Client: A loop histidine stands out among the hydrophobic side chains at this site on a dirigent protein from Cyperoideae. What suits a nanobody binding there?

The target: MAMSNSLYLLCLLHLLPLTSVSGSFGTLEEKQTHIKLYFHEIISGPNETSFIVAGPNLTSHVFGDIVIFDNALREGPDPSSKLIGRAQGTSILASQTDQSVLTAINFVFTQGRINGSTIALFGRVSASDTTAERTVIGGNGLFRMARGYAISSVVNASTESYIIEFNFHLIHY

The starting nanobody: QVQLVESGGGLVQPGRSLRLSCAASGYTIRGAYLAWYRQAPGKQRELVASIIPFAGIYYADSVKGRFTISRDNGKNTVYLQMNSLKPEDTAVYYCNVKRPDYWGQGTQVTVSS

Predicted complex (target, then binder):
Amino acid sequence: MAMSNSLYLLCLLHLLPLTSVSGSFGTLEEKQTHIKLYFHEIISGPNETSFIVAGPNLTSHVFGDIVIFDNALREGPDPSSKLIGRAQGTSILASQTDQSVLTAINFVFTQGRINGSTIALFGRVSASDTTAERTVIGGNGLFRMARGYAISSVVNASTESYIIEFNFHLIHY
Amino acid sequence: QVQLVESGGGLVQPGRSLRLSCAASGYTIRGAYLAWYRQAPGKQRELVASIIPFAGIYYADSVKGRFTISRDNGKNTVYLQMNSLKPEDTAVYYCNVKRPDYWGQGTQVTVSS
Repeated sequence: MAMSNSLYLLCLLHLLPLTSVSGSFGTLEEKQTHIKLYFHEIISGPNETSFIVAGPNLTSHVFGDIVIFDNALREGPDPSSKLIGRAQGTSILASQTDQSVLTAINFVFTQGRINGSTIALFGRVSASDTTAERTVIGGNGLFRMARGYAISSVVNASTESYIIEFNFHLIHY
Repeated sequence: QVQLVESGGGLVQPGRSLRLSCAASGYTIRGAYLAWYRQAPGKQRELVASIIPFAGIYYADSVKGRFTISRDNGKNTVYLQMNSLKPEDTAVYYCNVKRPDYWGQGTQVTVSS
């Protein structure tokens, strides 16, 4: 049986007849948080927030190109919605065969009780899909030691901009 | 010289399908921001569908589930499959790419009984 595979565990069970001991190491209590927010990218016109900055072709997205961006984060998909932070990061056209893009994004919050906190997102997006999942690899402030994922989709667009809804599902302490 | 040439438009009855094509020359569509817009008589031009390199595919609410944008990088061509067509889909359809911003001349789609 599984308990017979650990003489140490069997010894502990015999030596713990008096009390169960429970504790956490440190003061870390697990929290689960869901965040919905809207990422507003401006891709043309005088107020562009996203640029190809390096690579073989600075006018169209090809393998080897590097994009940098600093996009508004808002509570809603309307461009007049309340600003809550900035998404600052890079997209790298790292696939030779498909249209996928590797992204690294820091979600920097500037409003509310999460002001000053960040969420770090890393992962691949395929341009052939209507939704994407990427990994939360960390955070700071209220999101220190965060893990989880985000689901994103384009939910609105204009001639100059794209609005992406992010749904974060976090475990943090 | 960049050219975007749309084709595949026409007159169809409600409920039928059309497939629009946009052949690009002088511009490589691989990795590009690709879009279909439409403009009905007396209306503003509206975005119908787009492929966004870092974010995926967008569809306007009015066409979700009925229209599909796609591309063939080997043929350097963008497509719009339009199923379950309605009279309100009647418009001139334009192919568009960004960076730089280029437009085709458009193809007419008319849906009437």

Consultant: That histidine is the target's H61. Everything I say about structure or binding is a prediction from a modelled interface, with nothing measured. Replacements are always in the binder, and each mutant is compared with the parent, the best design so far.

Client: I57 in CDR2 rests on target S128 and T130, with a backbone hydrogen bond to D129. Is the I57Q mutant a stronger binder than the parent, or a weaker one?

Consultant: A weaker one, by prediction, with no reliable placement on the target. A polar amide may cover this loop less well than a hydrocarbon side chain. The parent stays.

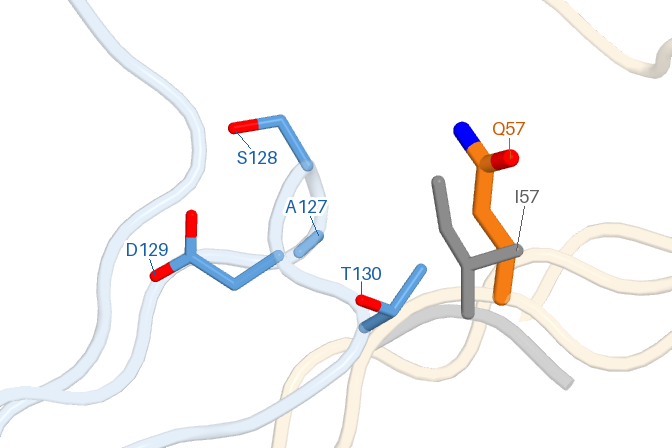
I57Q beside target S128, D129 and T130, with the old side chain gray, the new one orange and target residues blue. Dashes in these pictures mark polar contacts in a single prediction; the description keeps to bonds found in a majority of the models.

Client: Now combine F54W, G56K and I57Q. F54 contacts target E41 and V101, while G56 grazes target V125 to A127 and D129. True or false: this mutant binds less well.

Consultant: True, predicted binding is far worse, and no dependable pose emerges. Extra bulk may crowd CDR2, but I57Q is already harmful alone, and the other two effects can't be separated.

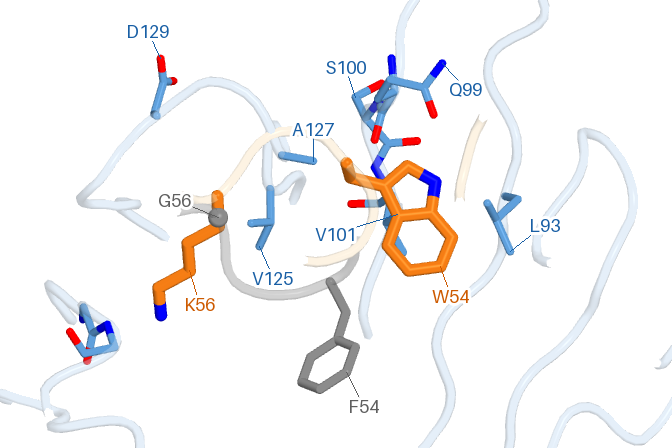
F54W and G56K overlaid on the parent's pose, near target V101, V125, A127 and D129.

Client: Would you expect I57L, against that same target loop, to loosen the hold?

Consultant: No, the modelled hold tightens, and this becomes the parent. Leucine keeps the earlier contacts and adds packing against target D129, perhaps because its branching fits better here. Elsewhere, binder R30 gains a hydrogen bond to the target's Q96 backbone, and binder R99 reaches target H61.

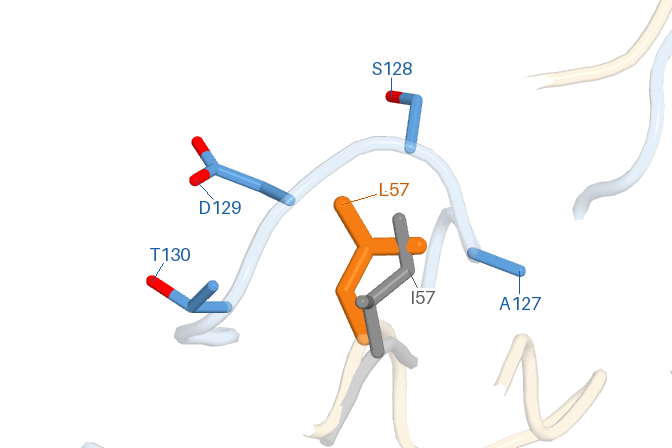
I57L beside target A127 through T130.

Client: G56 only brushes target S126, A127 and D129. What is the expected outcome of G56I?

Consultant: Probably much diminished binding, with no convincing pose. Glycine may be needed because space is tight, or because the loop takes a backbone shape that isoleucine resists.

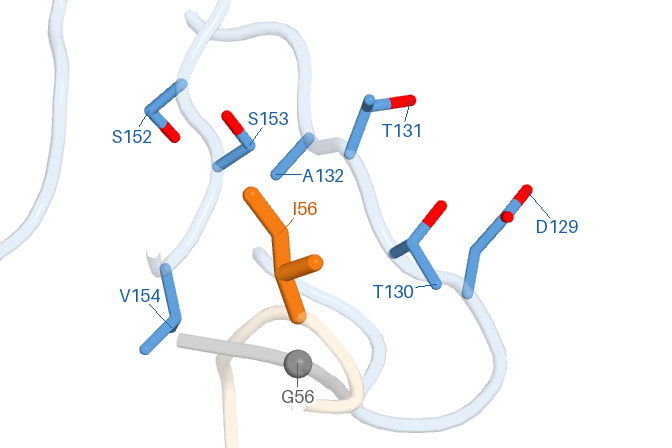
G56I overlaid on the parent's pose, near target D129, T130 and V154.

Client: Take T28Y, F54I and L57F. T28 has no steady partner, F54 meets target E41, S91 and V101, and L57 lies along target S128 to T130. Stronger or weaker?

Consultant: Far weaker in the prediction. Without a trustworthy pose, contacts can't tell us which replacement is responsible.

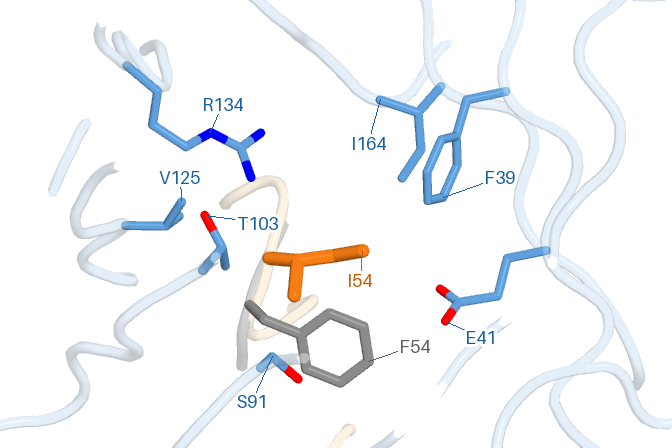
F54I with target F39, E41, S91 and I164.

Client: Y58 lies across the target strand from V154 to A157. True or false: with Y58E, the binder no longer matches the parent.

Consultant: True, computed binding falls sharply, and the pose becomes uncertain. A broad ring can cover valine and alanine, whereas glutamate probably covers less and pays to bury its charge.

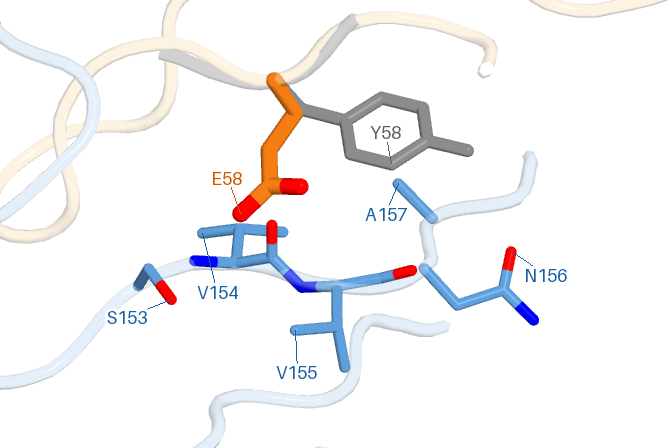
Y58E overlaid on the parent's pose, beside target S153 through A157.

Client: Y27 touches target S60, R30 engages target Q96 and Q99, and P100 skims target T59. Would Y27F, R30K and P100I together loosen the hold?

Consultant: Yes, the predicted hold loosens greatly, leaving no clear placement. Even conservative replacements remove hydrogen-bonding groups, and losing proline may reshape CDR3, but none is isolated here.

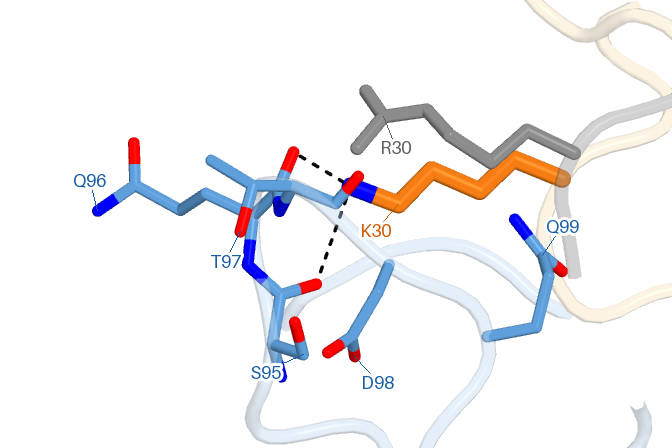
R30K near target S95 through Q99.

Client: What should we expect from A32S, Y58W and R99M? A32 grazes target H61, and Y58 covers its strand. R99 touches target I43 and H61 and hydrogen-bonds to the backbones of target I43 and S50.

Consultant: Probably diminished binding. Methionine keeps only the H61 contact, tryptophan loses target V155, and serine just brushes target S60 and H61. The missing arginine hydrogen bonds are one plausible cause.

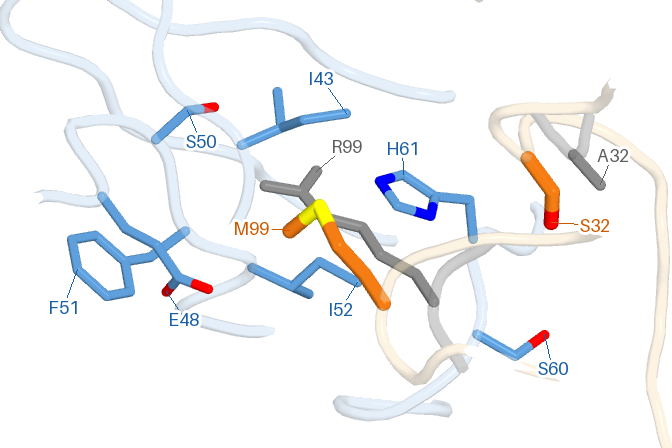
R99M and A32S near target I43, S50, S60 and H61.

Client: Consider G31A, F54L and P100K. G31 lightly touches target H61, L93 and Q99, F54 meets target E41, S91 and V101, and P100 skims target T59. Is this mutant stronger or weaker?

Consultant: It is predicted to be much weaker. No settled pose explains why, and a combined result gives no verdict on any single replacement. The parent still carries only I57L.

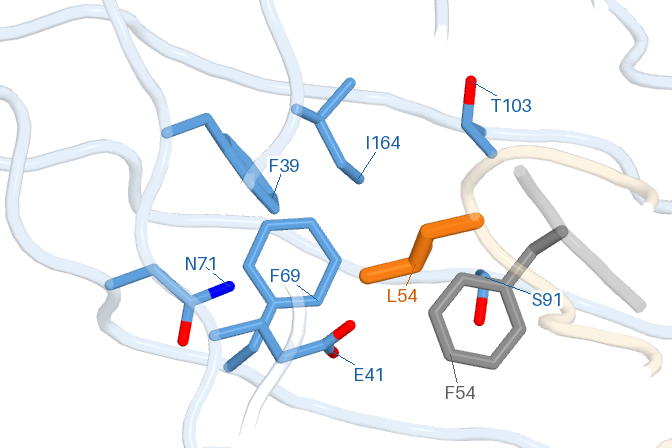
F54L with target F39, E41, F69 and S91.

Client: K98 in CDR3 leans on target I43 and T159. True or false: K98D binds less well than the parent.

Consultant: False, it is predicted to bind better, and we keep it. Aspartate retains only T159, but binder G31 gains hydrogen bonds with target H61, and binder F54 gains target L93. The benefit may be indirect, with the shorter side chain letting the nanobody settle differently.

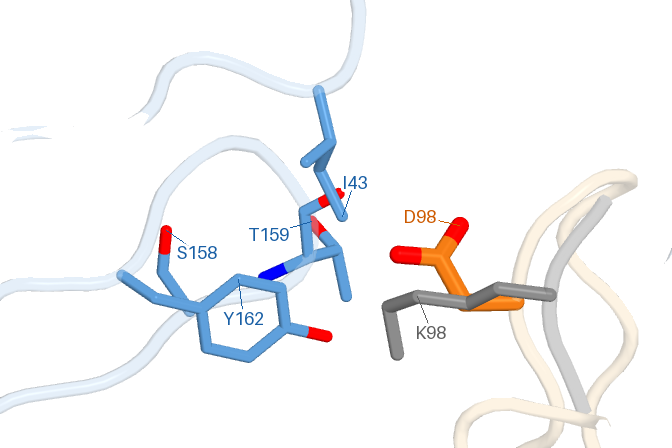
K98D near target I43, S158, T159 and Y162.

Client: R99 now rests against target I43 and hydrogen-bonds to its backbone. Would you expect R99L to loosen the hold?

Consultant: Yes, it loosens in the model. Leucine touches target I43 and T159, but its side chain cannot donate a hydrogen bond, and packing alone apparently doesn't compensate.

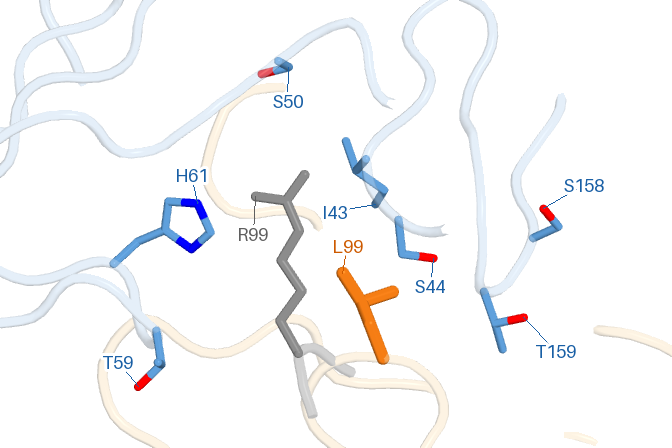
R99L near target I43, S50, H61 and T159.

Client: F54 now sits among target H61, V67, S91, L93 and V101. What is the likely outcome of F54Y?

Consultant: Probably unchanged binding, so the parent stays. Tyrosine hydrogen-bonds to target E41 and contacts H61, V101 and Y162, while binder A55 loses target I164. The new bond may merely offset lost packing and the cost of burying a hydroxyl.

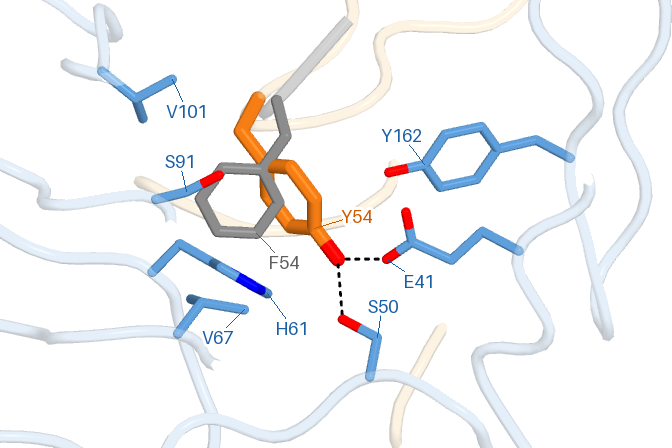
F54Y among target E41, H61, V101 and Y162.

Client: And F54L alone, in those same surroundings: stronger or weaker?

Consultant: Far stronger, as predicted, and it becomes the parent. Leucine contacts just target H61 and V67, so added contacts don't explain it. A smaller hydrophobic side chain may fit with less strain. The earlier mutant containing F54L had two other replacements and lacked K98D, so context evidently matters.

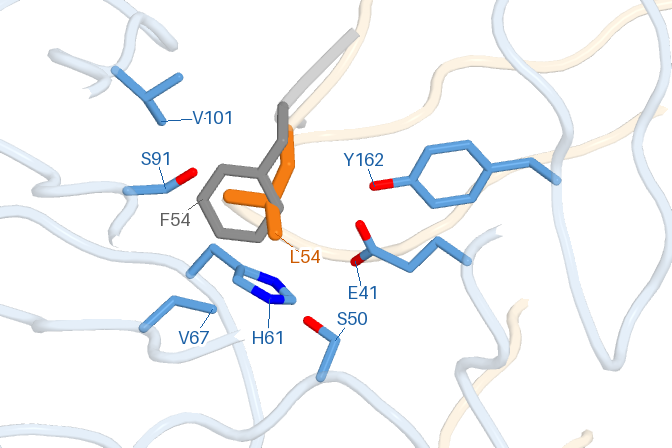
F54L among target E41, H61, V67 and V101.

Client: True or false: L54K, replacing that leucine against target H61 and V67, weakens binding.

Consultant: True, expected binding drops steeply, with no credible pose. Lysine probably buries its charge in largely hydrophobic surroundings, and nearby target E41 doesn't appear to rescue it.

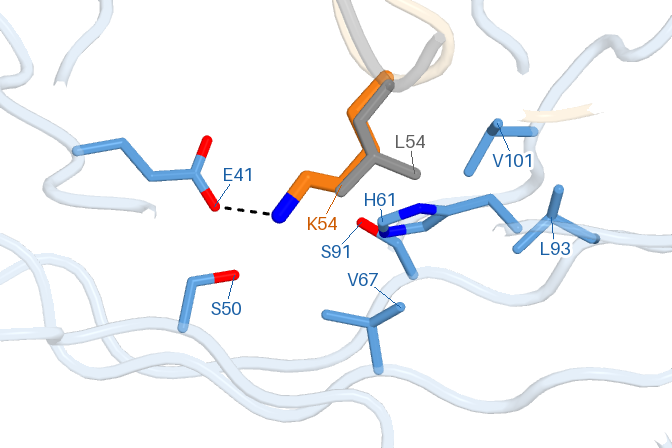
L54K among target E41, H61, V67 and L93.

Client: Binder S50 grazes target A157, L57 follows target S128 to T130, and P100 now lacks a steady partner. Would S50M, L57I and P100G loosen the hold?

Consultant: No, the computed hold tightens, and all three carry forward. Methionine brushes target A157 and S158, glycine brushes target T159, and isoleucine preserves the loop contacts, although binder Y33 loses target Y162. Better filling or a freer CDR3 might help, but these modest changes don't identify a cause.

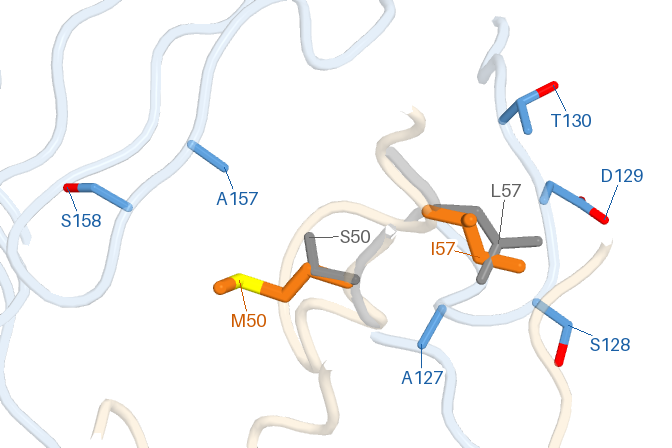
L57I and S50M near target S128, D129, T130, A157 and S158.

Client: I52 in CDR2 presses against target V154 and Y162. What do you expect from I52L?

Consultant: Probably about the same binding, so isoleucine stays. Leucine keeps both partners, suggesting that either shape serves. Binder P53 gains a backbone hydrogen bond to target Q99, without evident benefit.

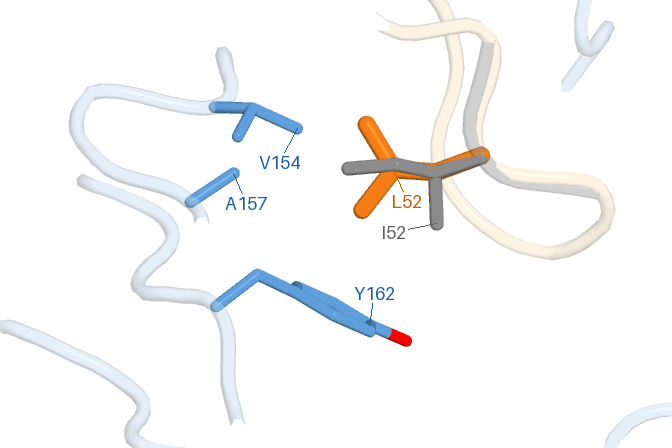
I52L beside target V154, A157 and Y162.

Client: The restored I57 again lies along target S128 to T130. Does I57L make this parent stronger or weaker?

Consultant: Neither, predicted binding is equivalent, and the parent stays. Leucine keeps the backbone bond to target D129 and adds A127. Its earlier advantage seems to depend on the surrounding sequence.

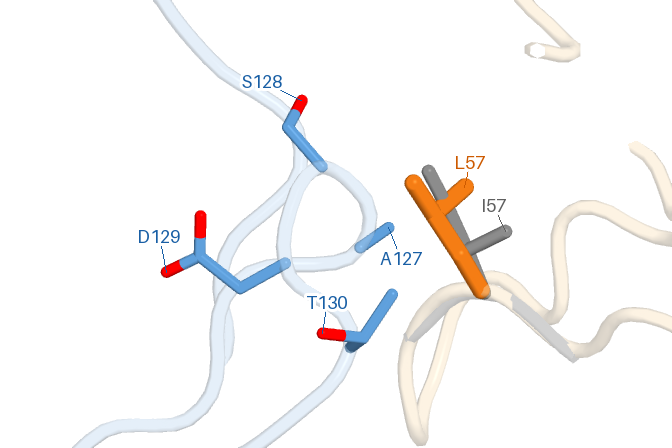
I57L with target A127, S128, D129 and T130.

Client: Take M50S, A55V and R99A. M50 skims target A157 and S158, A55 touches target Y162, and R99 contacts target I43 and T159, bonding to the I43 backbone. True or false: binding suffers.

Consultant: True, it is predicted to suffer badly. Valine reaches target V154, Y162 and I164, and binder L54 gains target L93 and V101. However, serine only grazes A157, and A99 loses the hydrogen bond and most packing. Losing arginine is a likely contributor, given R99L, though the other replacements may share the blame.

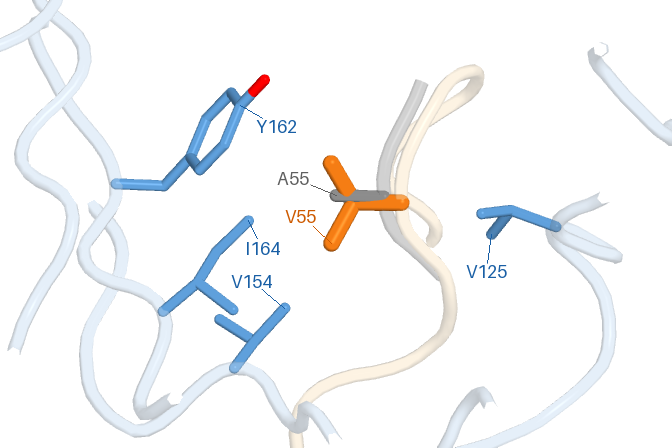
A55V among target V125, V154, Y162 and I164.

Client: Which design comes out best overall?

Consultant: The one carrying S50M, F54L, K98D and P100G, with position 57 back at isoleucine. It has a confidently modelled interface and is predicted to bind far better than the start.

Its sequence: QVQLVESGGGLVQPGRSLRLSCAASGYTIRGAYLAWYRQAPGKQRELVAMIIPLAGIYYADSVKGRFTISRDNGKNTVYLQMNSLKPEDTAVYYCNVDRGDYWGQGTQVTVSS

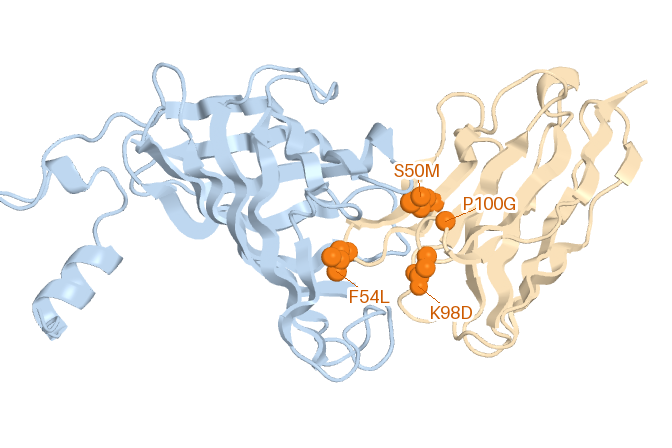
The whole final complex, with the target pale blue, the binder pale orange and side chains that differ from the start as orange spheres.

Client: So what does this target want from a binder?

Consultant: The predictions favor a largely hydrophobic CDR2. Leucine does best at binder position 54, against target H61 and V67. Isoleucine or leucine suits 52, against target V154 and Y162, and also 57, whose backbone pairs with target D129. Tyrosine at 58 covers the target strand from V154 to A157, and 56 is best left as glycine.

Outside CDR2, they favor arginine at 99 for its bond to the target's I43 backbone, and aspartate over lysine at 98, while binder G31 and Y33 engage target H61. Binder M50 and G100 have support only in combination. The replacements to avoid are lysine at 54, glutamate at 58, glutamine at 57, bulk at 56, and side chains at 99 that cannot supply the hydrogen bond.